Side-chain swaps in a nanobody modelled against a bacterial DUF1844 domain-containing protein

Target, a bacterial DUF1844 domain-containing protein: MEEKLEDKELFKIMFMQLIYTLQNAAVMQLGKVMNPMTNKIEKNLEQAKGTIEMLRMLKAKTAGNLEKQEQEMLDQVVLMLQLNYADEVARDKKNAELKPEVKKEEEKK

Starting nanobody: QVQLQESGGGLVQAGGSLRLSCAASGNISSIDSVGWYRQAPGKEREFVAAITWSGITKYADSVKGRFTISRDNAKNTVYLQMNSLKPEDTAVYYCASGLRLYWGQGTQVTVSS

Folding the sequences together gives this model.
């Protein structure tokens, strides 16, 4: 019946760890770090967008229920992932305009 | 390991300008956006501006038209040019990596009337 205070602190840590986990997945899906399971950079912007949408969903469903530290972390994670997503979309569009043959070479190999 | 170091803060009269720098050491090219944040005494930390590696920028509404964020990728340094400063801009300014994994220690900006 007691330890509501202990649960509050534990859940805060767990919530921030969940956000950190989703952030790291998005960073990998944006192609910013190597996938440790494959040892390869595996950029997948569709998956990155999906992970960012999950974070947006968490922001909406937790509105009014987060401590300042939690809210600040979540807000900034969502913002920065959205900016990095936009950056990668722009980079892909620019690369497609400059090197249309790059896709053909990848298929030959 | 990544370290961020802010500089360029100080005391300035209202209407004046300051240029803040955020120098990054280490290899952070895989996490390549940088944000500026500020916190006034007794207030919540708030977003000011961010820039991605390719130069996409975002500004808080309160600073649009007065602040300009830029970067020099060769020096791993991001700049915040602050013009038309107001007393309301008084705060400790922090830079952070775009994924908030690394923060600087902060630099004080004080704008007097």
């Amino acid at each position: 019946m007691e330890e509501k205070l202990e649960d509050k602190e534990l859940f805060k840590i767990m919530f921030m760890q969940l956000i950190y986990t989703l952030q790291n997945a998005a960073v990998m899906q944006l192609g910013k770090v190597m996938n440790p399971m494959t040892n390869k950079i595996e950029k997948n912007l569709e998956q990155a967008k999906g992970t960012i949408e999950m974070l947006r969903m968490l922001k909406a469903k937790t509105a009014g229920n987060l401590e300042k530290q939690e809210q600040e972390m979540l807000d900034q994670v969502v913002l920065m992932l959205q900016l990095n997503y936009a950056d990668e979309v722009a980079r892909d569009k620019k690369n497609a305009e400059l090197k249309p043959e790059v896709k053909k070479e990848e298929e030959k190999k | 390991q990544v370290q961020l170091q802010e500089s360029g803060g100080g005391l300035v009269q209202a209407g004046g300008s300051l240029r803040l720098s955020c120098a990054a050491s280490g290899n952070i090219s895989s996490i390549d956006s940088v944000g500026w944040y500020r916190q006034a005494p007794g207030k919540e930390r708030e977003f000011v501006a961010a820039i991605t590696w390719s130069g996409i920028t975002k500004y808080a509404d309160s600073v649009k038209g007065r602040f300009t964020i830029s970067r020099d990728n060769a020096k791993n340094t991001v700049y915040l040019q602050m013009n038309s400063l107001k007393p309301e801009d008084t705060a400790v300014y922090y830079c952070a990596s775009g994924l908030r994994l690394y923060w600087g220690q902060g630099t004080q900006v004080t704008v007097s009337s």

The site is mostly helical. In the starting model, the nanobody framework lies against target Lys68, Gln76, Leu79 and Met80. Of the three binding loops, CDR1 meets target Lys32, Asn84 and Arg91, CDR2 follows the target from Leu79 to Arg91, and CDR3 reaches target Gln23, Val27, Gln76 and Leu81. Numbering is sequential along each chain and follows no antibody scheme.

All structures are predicted, and every binding outcome is computed from them, not measured. Each mutant is made from the best design so far, the incumbent, and compared with it.

The first mutant changes Thr52 to Ser in CDR2 and Leu99 to Phe in CDR3. Predicted binding is about the same, so neither swap is kept. Ser52 preserves the hydrogen bond to target Asp87 but, lacking threonine's methyl group, no longer rests against target Leu83 and Asp87. The larger Phe99 adds packing with target Gln23, Met80 and Asn84. The gain may offset the loss, or neither may matter much.

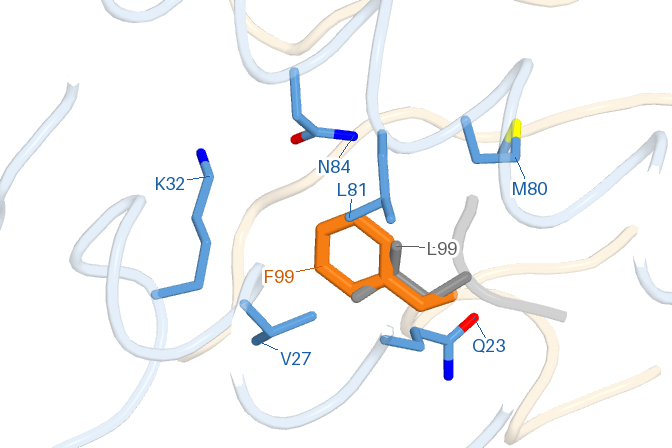
Leu99 to Phe, with the old side chain in gray, the new one in orange, and target residues including Gln23, Val27 and Met80 in blue. Dashes in these pictures mark polar contacts in a single prediction; only those that persist from model to model count as bonds in the text.

Changing Ser30 to Thr and Ser33 to Asp, both in CDR1, is expected to reduce affinity. In the incumbent, Ser30 only grazes target Lys32, while Ser33 hydrogen-bonds to target Asn84. The mutant cannot be placed reliably. A charged carboxylate may be a poor substitute for the hydroxyl at position 33, but the swaps are not tested separately.

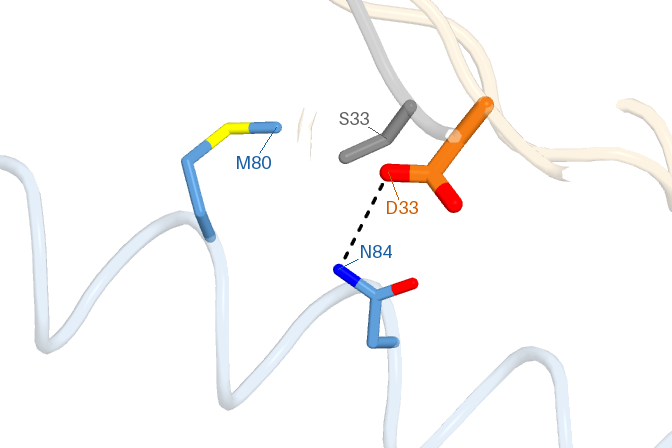
Ser33 to Asp, beside target Met80 and Asn84.

Ser33 to Asn, on its own, is predicted to impair binding. The model settles on no dependable arrangement, so the fate of the hydrogen bond to target Asn84 is unknown. Asparagine is neutral and can also form hydrogen bonds, which suggests that serine's small size or geometry matters here.

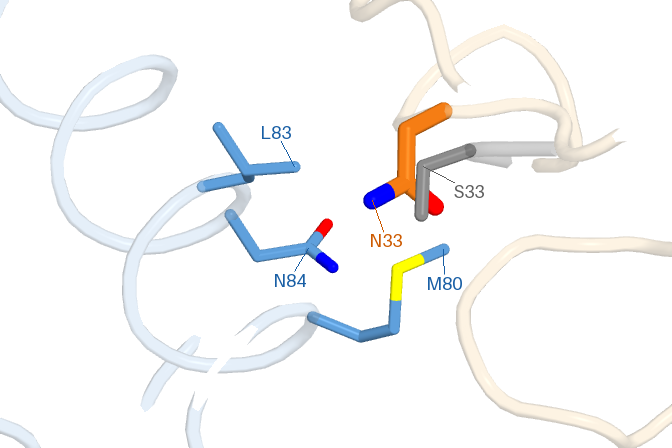
Ser33 to Asn, with target Met80, Leu83 and Asn84.

Lys58 to Tyr, at the end of CDR2, leaves expected affinity essentially unchanged and is not retained. Both side chains lean on target Leu79. An aromatic ring and the hydrocarbon stem of lysine apparently serve this nonpolar contact equally well, with little need for the charge.

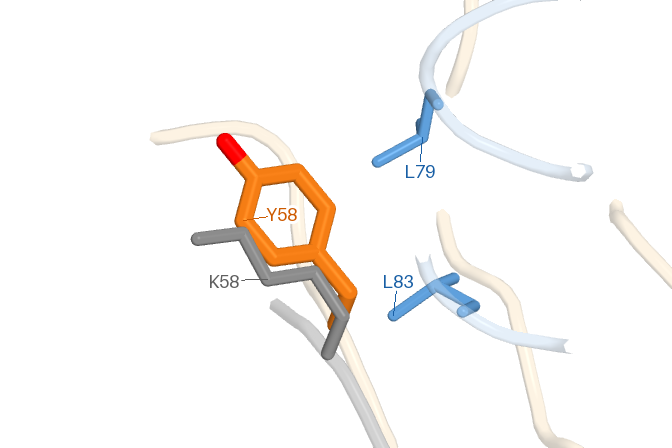
Lys58 to Tyr, near target Leu79 and Leu83.

The next mutant pairs Ala50 to Phe in CDR2 with Leu99 to Ile in CDR3, and is predicted to destabilize the complex greatly. The incumbent's Ala50 sits against target Met80, and its Leu99 against target Val27 and Leu81. No trustworthy structure emerges for the mutant. A phenyl ring may not fit where a methyl group did, though this pair alone cannot assign the blame.

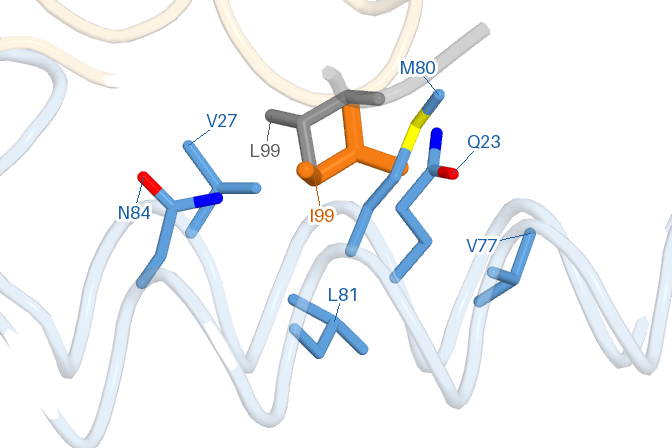
Leu99 to Ile, among target Gln23, Val27, Met80 and Leu81.

With Ser33 to Gln and Thr52 to His, a large reduction in affinity is expected. Both swaps replace a small hydroxyl side chain that hydrogen-bonds to the target, Ser33 to target Asn84 and Thr52 to target Asp87. The new contacts are too uncertain to describe, but bulkier groups could plausibly hold the loops away from the helix.

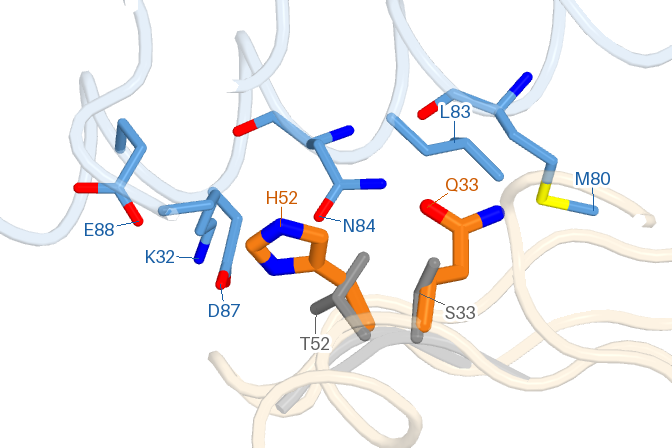
Thr52 to His and Ser33 to Gln, overlaid on the incumbent's pose near target Leu83, Asn84 and Asp87.

Thr52 to Ala and Ile56 to Lys, both in CDR2, are together predicted to impair binding. Alanine cannot supply threonine's hydrogen bond to target Asp87, and lysine puts a charge where isoleucine met the nonpolar target Ala86. Either could be costly, and the mutant's placement is too doubtful to distinguish them.

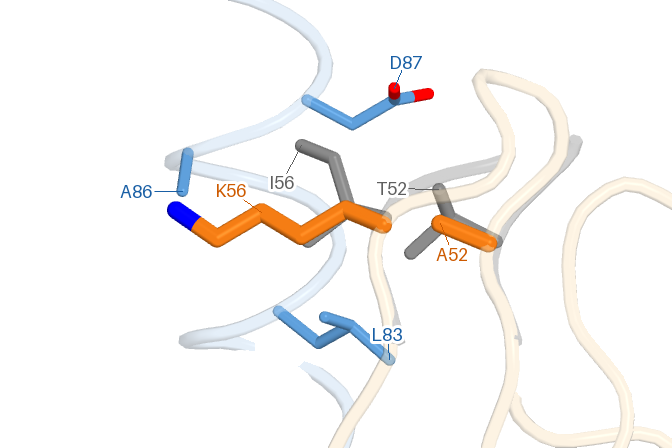
Thr52 to Ala and Ile56 to Lys, with target Leu83, Ala86 and Asp87.

Lengthening Asp32 to Glu in CDR1 has no appreciable effect on predicted stability, and the starting design remains the incumbent. Binder Asp32 forms salt bridges with target Lys32 and Arg91 but lies near the similarly charged target Asp87. Glu32 keeps only the bridge to target Lys32, so the loss of an attraction may be balanced by relief from a repulsion.

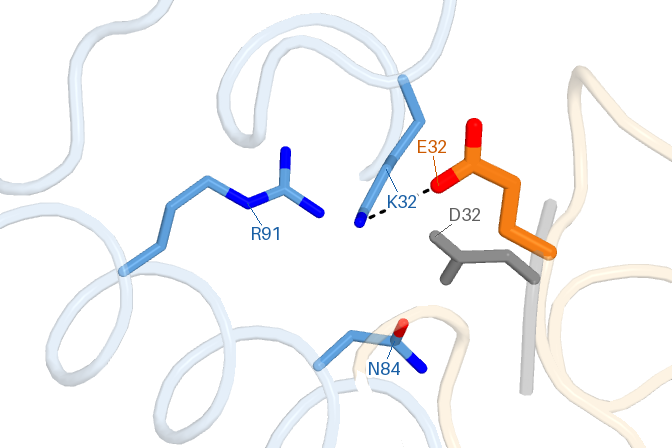
Binder Asp32 to Glu, with target Lys32, Asn84 and Arg91.

Ser30 to Tyr combined with Asp32 to Thr is expected to reduce affinity. Threonine removes the CDR1 charge that paired with target Lys32 and Arg91, while tyrosine adds bulk at a position that scarcely reached the target. The lost charge is a reasonable suspect, since glutamate was tolerated, but there is no reliable model of this pair to confirm it.

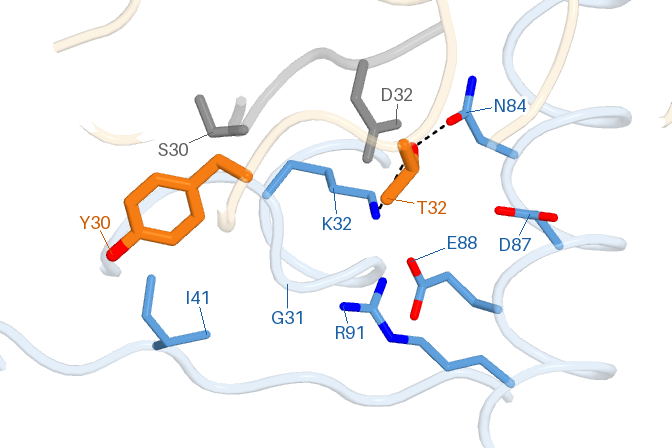
Binder Asp32 to Thr and Ser30 to Tyr, near target Lys32, Asp87 and Arg91.

A mutant carrying Thr52 to Asn in CDR2 and Gly98 to Phe in CDR3 is predicted to destabilize the complex, and is set aside. Its position on the target is unresolved. Asparagine may not reproduce threonine's fit against target Leu83 and Asp87, and a ring may crowd the spot where glycine just brushes target Met80.

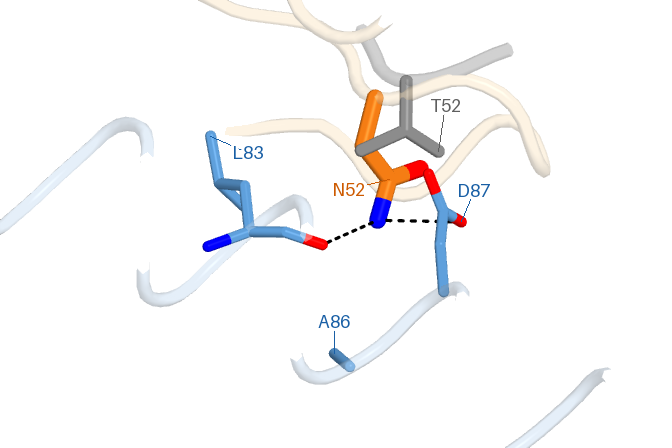
Thr52 to Asn, beside target Leu83, Ala86 and Asp87.

Ser54 to Arg in CDR2, together with Leu99 to Ile in CDR3, is predicted to improve binding, and this mutant becomes the incumbent. Ser54 offered a hydrogen bond to target Asp87. Arg54 lies along target Asp87 and Arg91 and forms salt bridges with target Asp87 and Glu88, although it also approaches the positive target Lys32 and Arg91. Ile99 keeps the backbone hydrogen bond to target Gln23 and the contact with target Val27, but leaves target Leu81. The nanobody shifts, bringing its Trp103 against target Gln76 and breaking the bridge between its Asp32 and target Arg91. The new charge pairing is a plausible source of the gain, though neither swap is isolated. The tolerance of Ile99 here also points to Phe50 as the likelier problem earlier.

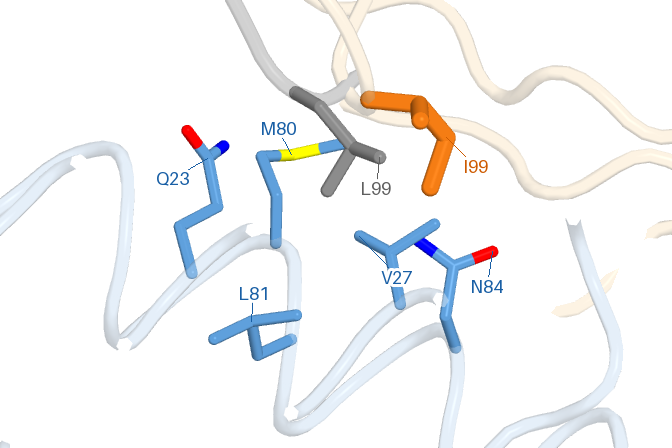
Leu99 to Ile, with target Gln23, Val27, Leu81 and Asn84.

Changing Ser33 to Lys in CDR1 and Arg100 to Gly in CDR3 is expected to reduce affinity sharply. In the incumbent, these residues hydrogen-bond to target Asn84 and Asn24, respectively. The mutant yields no credible docked structure. Every larger residue tried at position 33 has accompanied a predicted loss, consistent with limited room there, although removing the arginine may contribute.

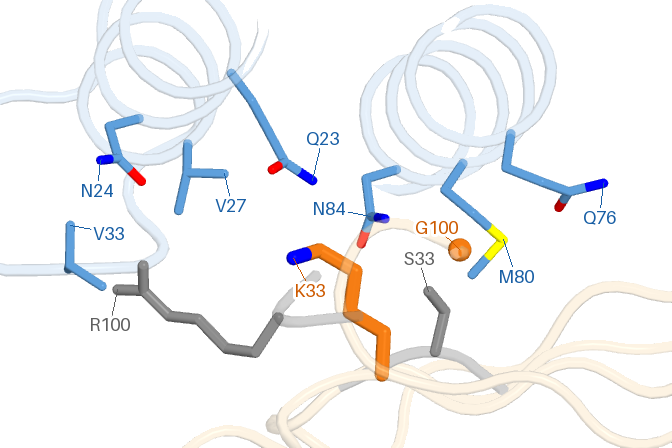
Ser33 to Lys and Arg100 to Gly, with target Asn24, Met80 and Asn84.

Trp53 to Arg, a single swap in CDR2, is predicted to stabilize the complex and is carried forward. Trp53 lay against target Arg91 at the start, but in the incumbent it only skims target Asp87, as does the new arginine. The contacts therefore do not explain the gain. Longer-range attraction to the nearby acidic target residues is one possibility.

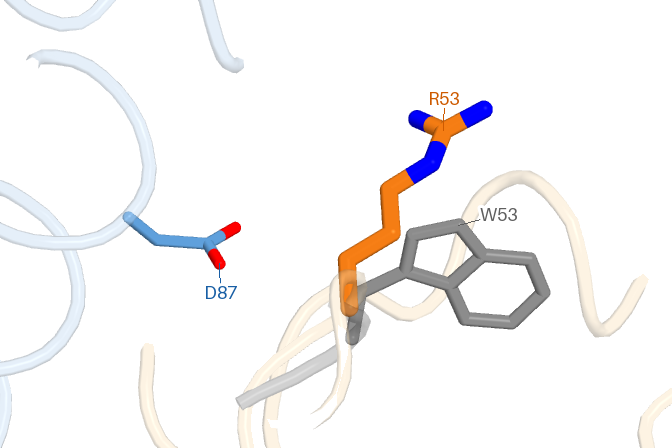
Trp53 to Arg, near target Asp87.

Reverting Arg53 to Trp and Arg54 to Ser is predicted to impair binding, so both arginines stay. Trp53 makes only glancing contact with target Asp87 and Arg91. Ser54 hydrogen-bonds to target Asp87 but lacks arginine's packing against that residue and target Arg91. Because the preceding mutant already favors arginine at position 53, the share due to position 54 is unclear.

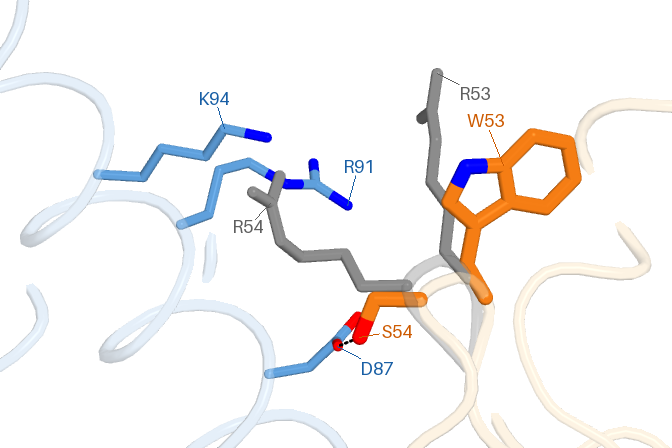
Arg54 to Ser and Arg53 to Trp, with target Asp87, Arg91 and Lys94.

For Thr52 to Ile with Ile99 to Leu, the prediction is a strongly destabilized complex. Ile52 sits against target Leu83, Asn84 and Asp87 but has no hydroxyl to offer the aspartate. Leu99 keeps the incumbent's contacts with target Val27 and Lys32, adding packing with target Asn84 and a backbone hydrogen bond to target Gln23. Elsewhere, binder Arg45 gains a salt bridge to target Glu72, but binder Arg53 nears the positive target Lys32, and binder Arg54 and Ile56 lose their packing with target Arg91 and Ala86, respectively. Placing a nonpolar group against the aspartate may outweigh the added contacts, although the swaps are not separated.

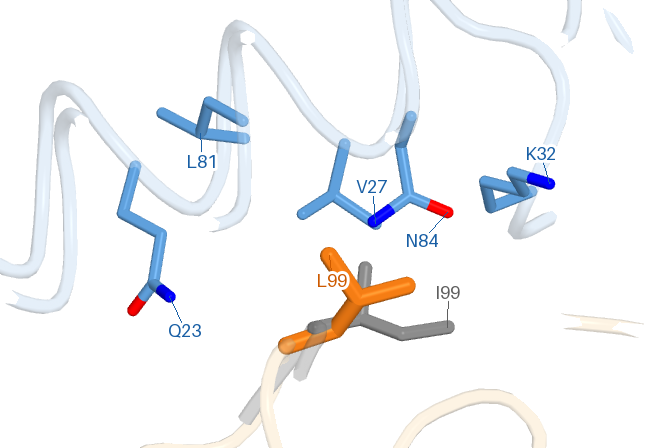
Ile99 to Leu, among target Gln23, Val27, Lys32 and Asn84.

Arg54 to Ile and Ile56 to Val, both in CDR2, are expected to reduce affinity severely. The mutant's binding geometry is uncertain. Isoleucine has neither arginine's reach nor its charge beside target Asp87, and valine shortens a side chain that rested on target Ala86 and Asp87, so both may loosen the loop's fit.

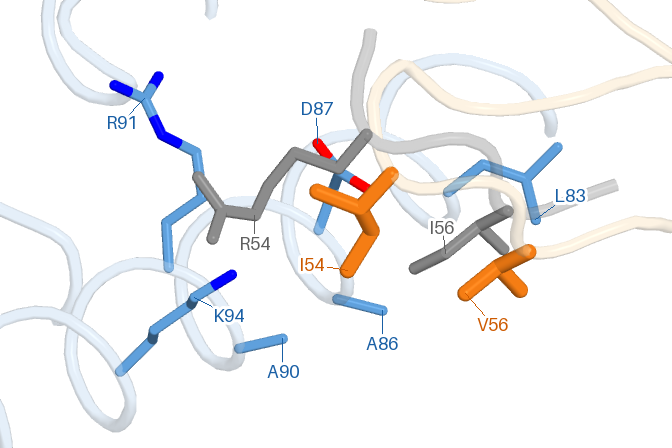
Arg54 to Ile and Ile56 to Val, with target Ala86, Asp87 and Arg91.

Arg54 to Lys alone is predicted to impair binding, leaving the incumbent in place. Lysine preserves the backbone hydrogen bond to target Asp87 and the packing with target Asp87 and Arg91. However, its charge sits near target Lys94, and binder Arg53 now lies close to target Lys32 and Arg91. Positive charge alone seems insufficient, and arginine's broad guanidinium group may fit this mixed-charge surface better.

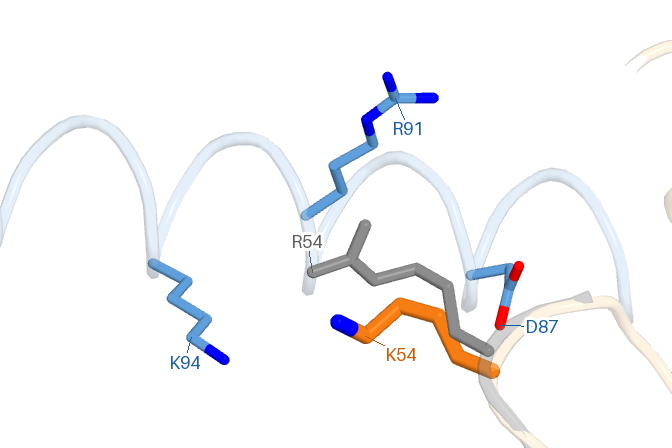
Arg54 to Lys, beside target Asp87, Arg91 and Lys94.

In CDR3, Arg100 to Gln with Leu101 to Gly is expected to enhance affinity, and both swaps are kept. The incumbent's Arg100 lightly brushes target Tyr20, Gln23, Asn24 and Val33, whereas Gln100 brushes only target Gln23. Leu101 lies against target Gln23, Met73, Gln76 and Val77, but Gly101 makes no persistent contact. Binder Ile56 also leaves target Ala86. These losses do not account for a gain. Glycine might let the loop relax, or removing a charge might help, but neither idea is tested.

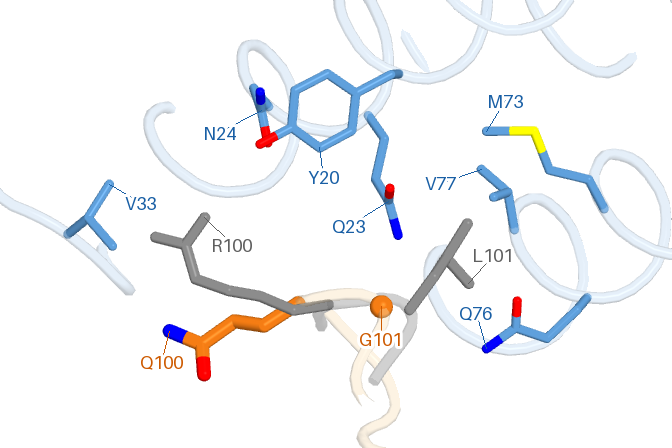
Leu101 to Gly and Arg100 to Gln, with target Tyr20, Gln23, Met73 and Gln76.

The best design overall carries Trp53 to Arg, Ser54 to Arg, Leu99 to Ile, Arg100 to Gln and Leu101 to Gly. Together they are predicted to improve binding greatly over the start, with moderate confidence in the modelled interface.

Final nanobody: QVQLQESGGGLVQAGGSLRLSCAASGNISSIDSVGWYRQAPGKEREFVAAITRRGITKYADSVKGRFTISRDNAKNTVYLQMNSLKPEDTAVYYCASGIQGYWGQGTQVTVSS

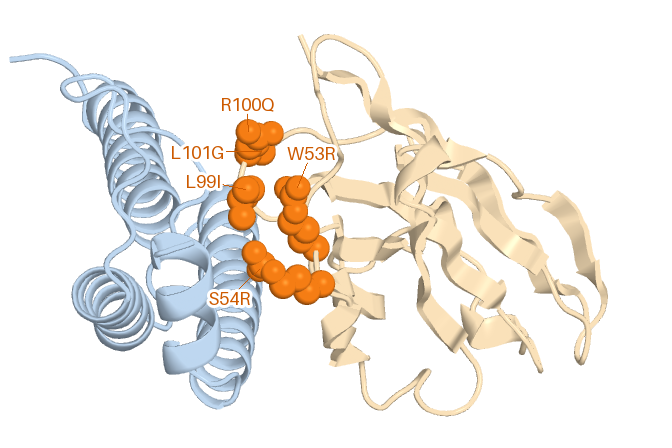
The final complex, with the target in pale blue, the nanobody in pale orange, and side chains that differ from the start as orange spheres.

Against this target, the predictions favor small hydroxyl side chains facing the helix: Ser33 at target Asn84 and Thr52 at target Asp87. Serine at position 52 is tolerated in the one pairing tried, whereas every mutant lacking that hydroxyl fares worse, always alongside another swap. Around these positions, the models favor arginine at binder position 54, where it pairs with target Asp87 and Glu88, arginine at 53 for less evident reasons, and an acidic residue at binder position 32 facing target Lys32.

Nonpolar packing completes the modelled interface. Binder Phe47, Ala50, Ile56 and the stem of Lys58 cover target Leu79, Met80 and Leu83, and binder Ile99 meets target Val27. Framework Tyr37, Glu44 and Arg45 extend the contact to target Gln76, Lys68 and Glu72, while binder positions 100 and 101 appear to need little contact. The predictions argue against enlarging Ser33 or replacing Arg54, even with lysine, and more tentatively against bulky rings at binder positions 50 and 98. They also show that added contacts need not mean better predicted binding.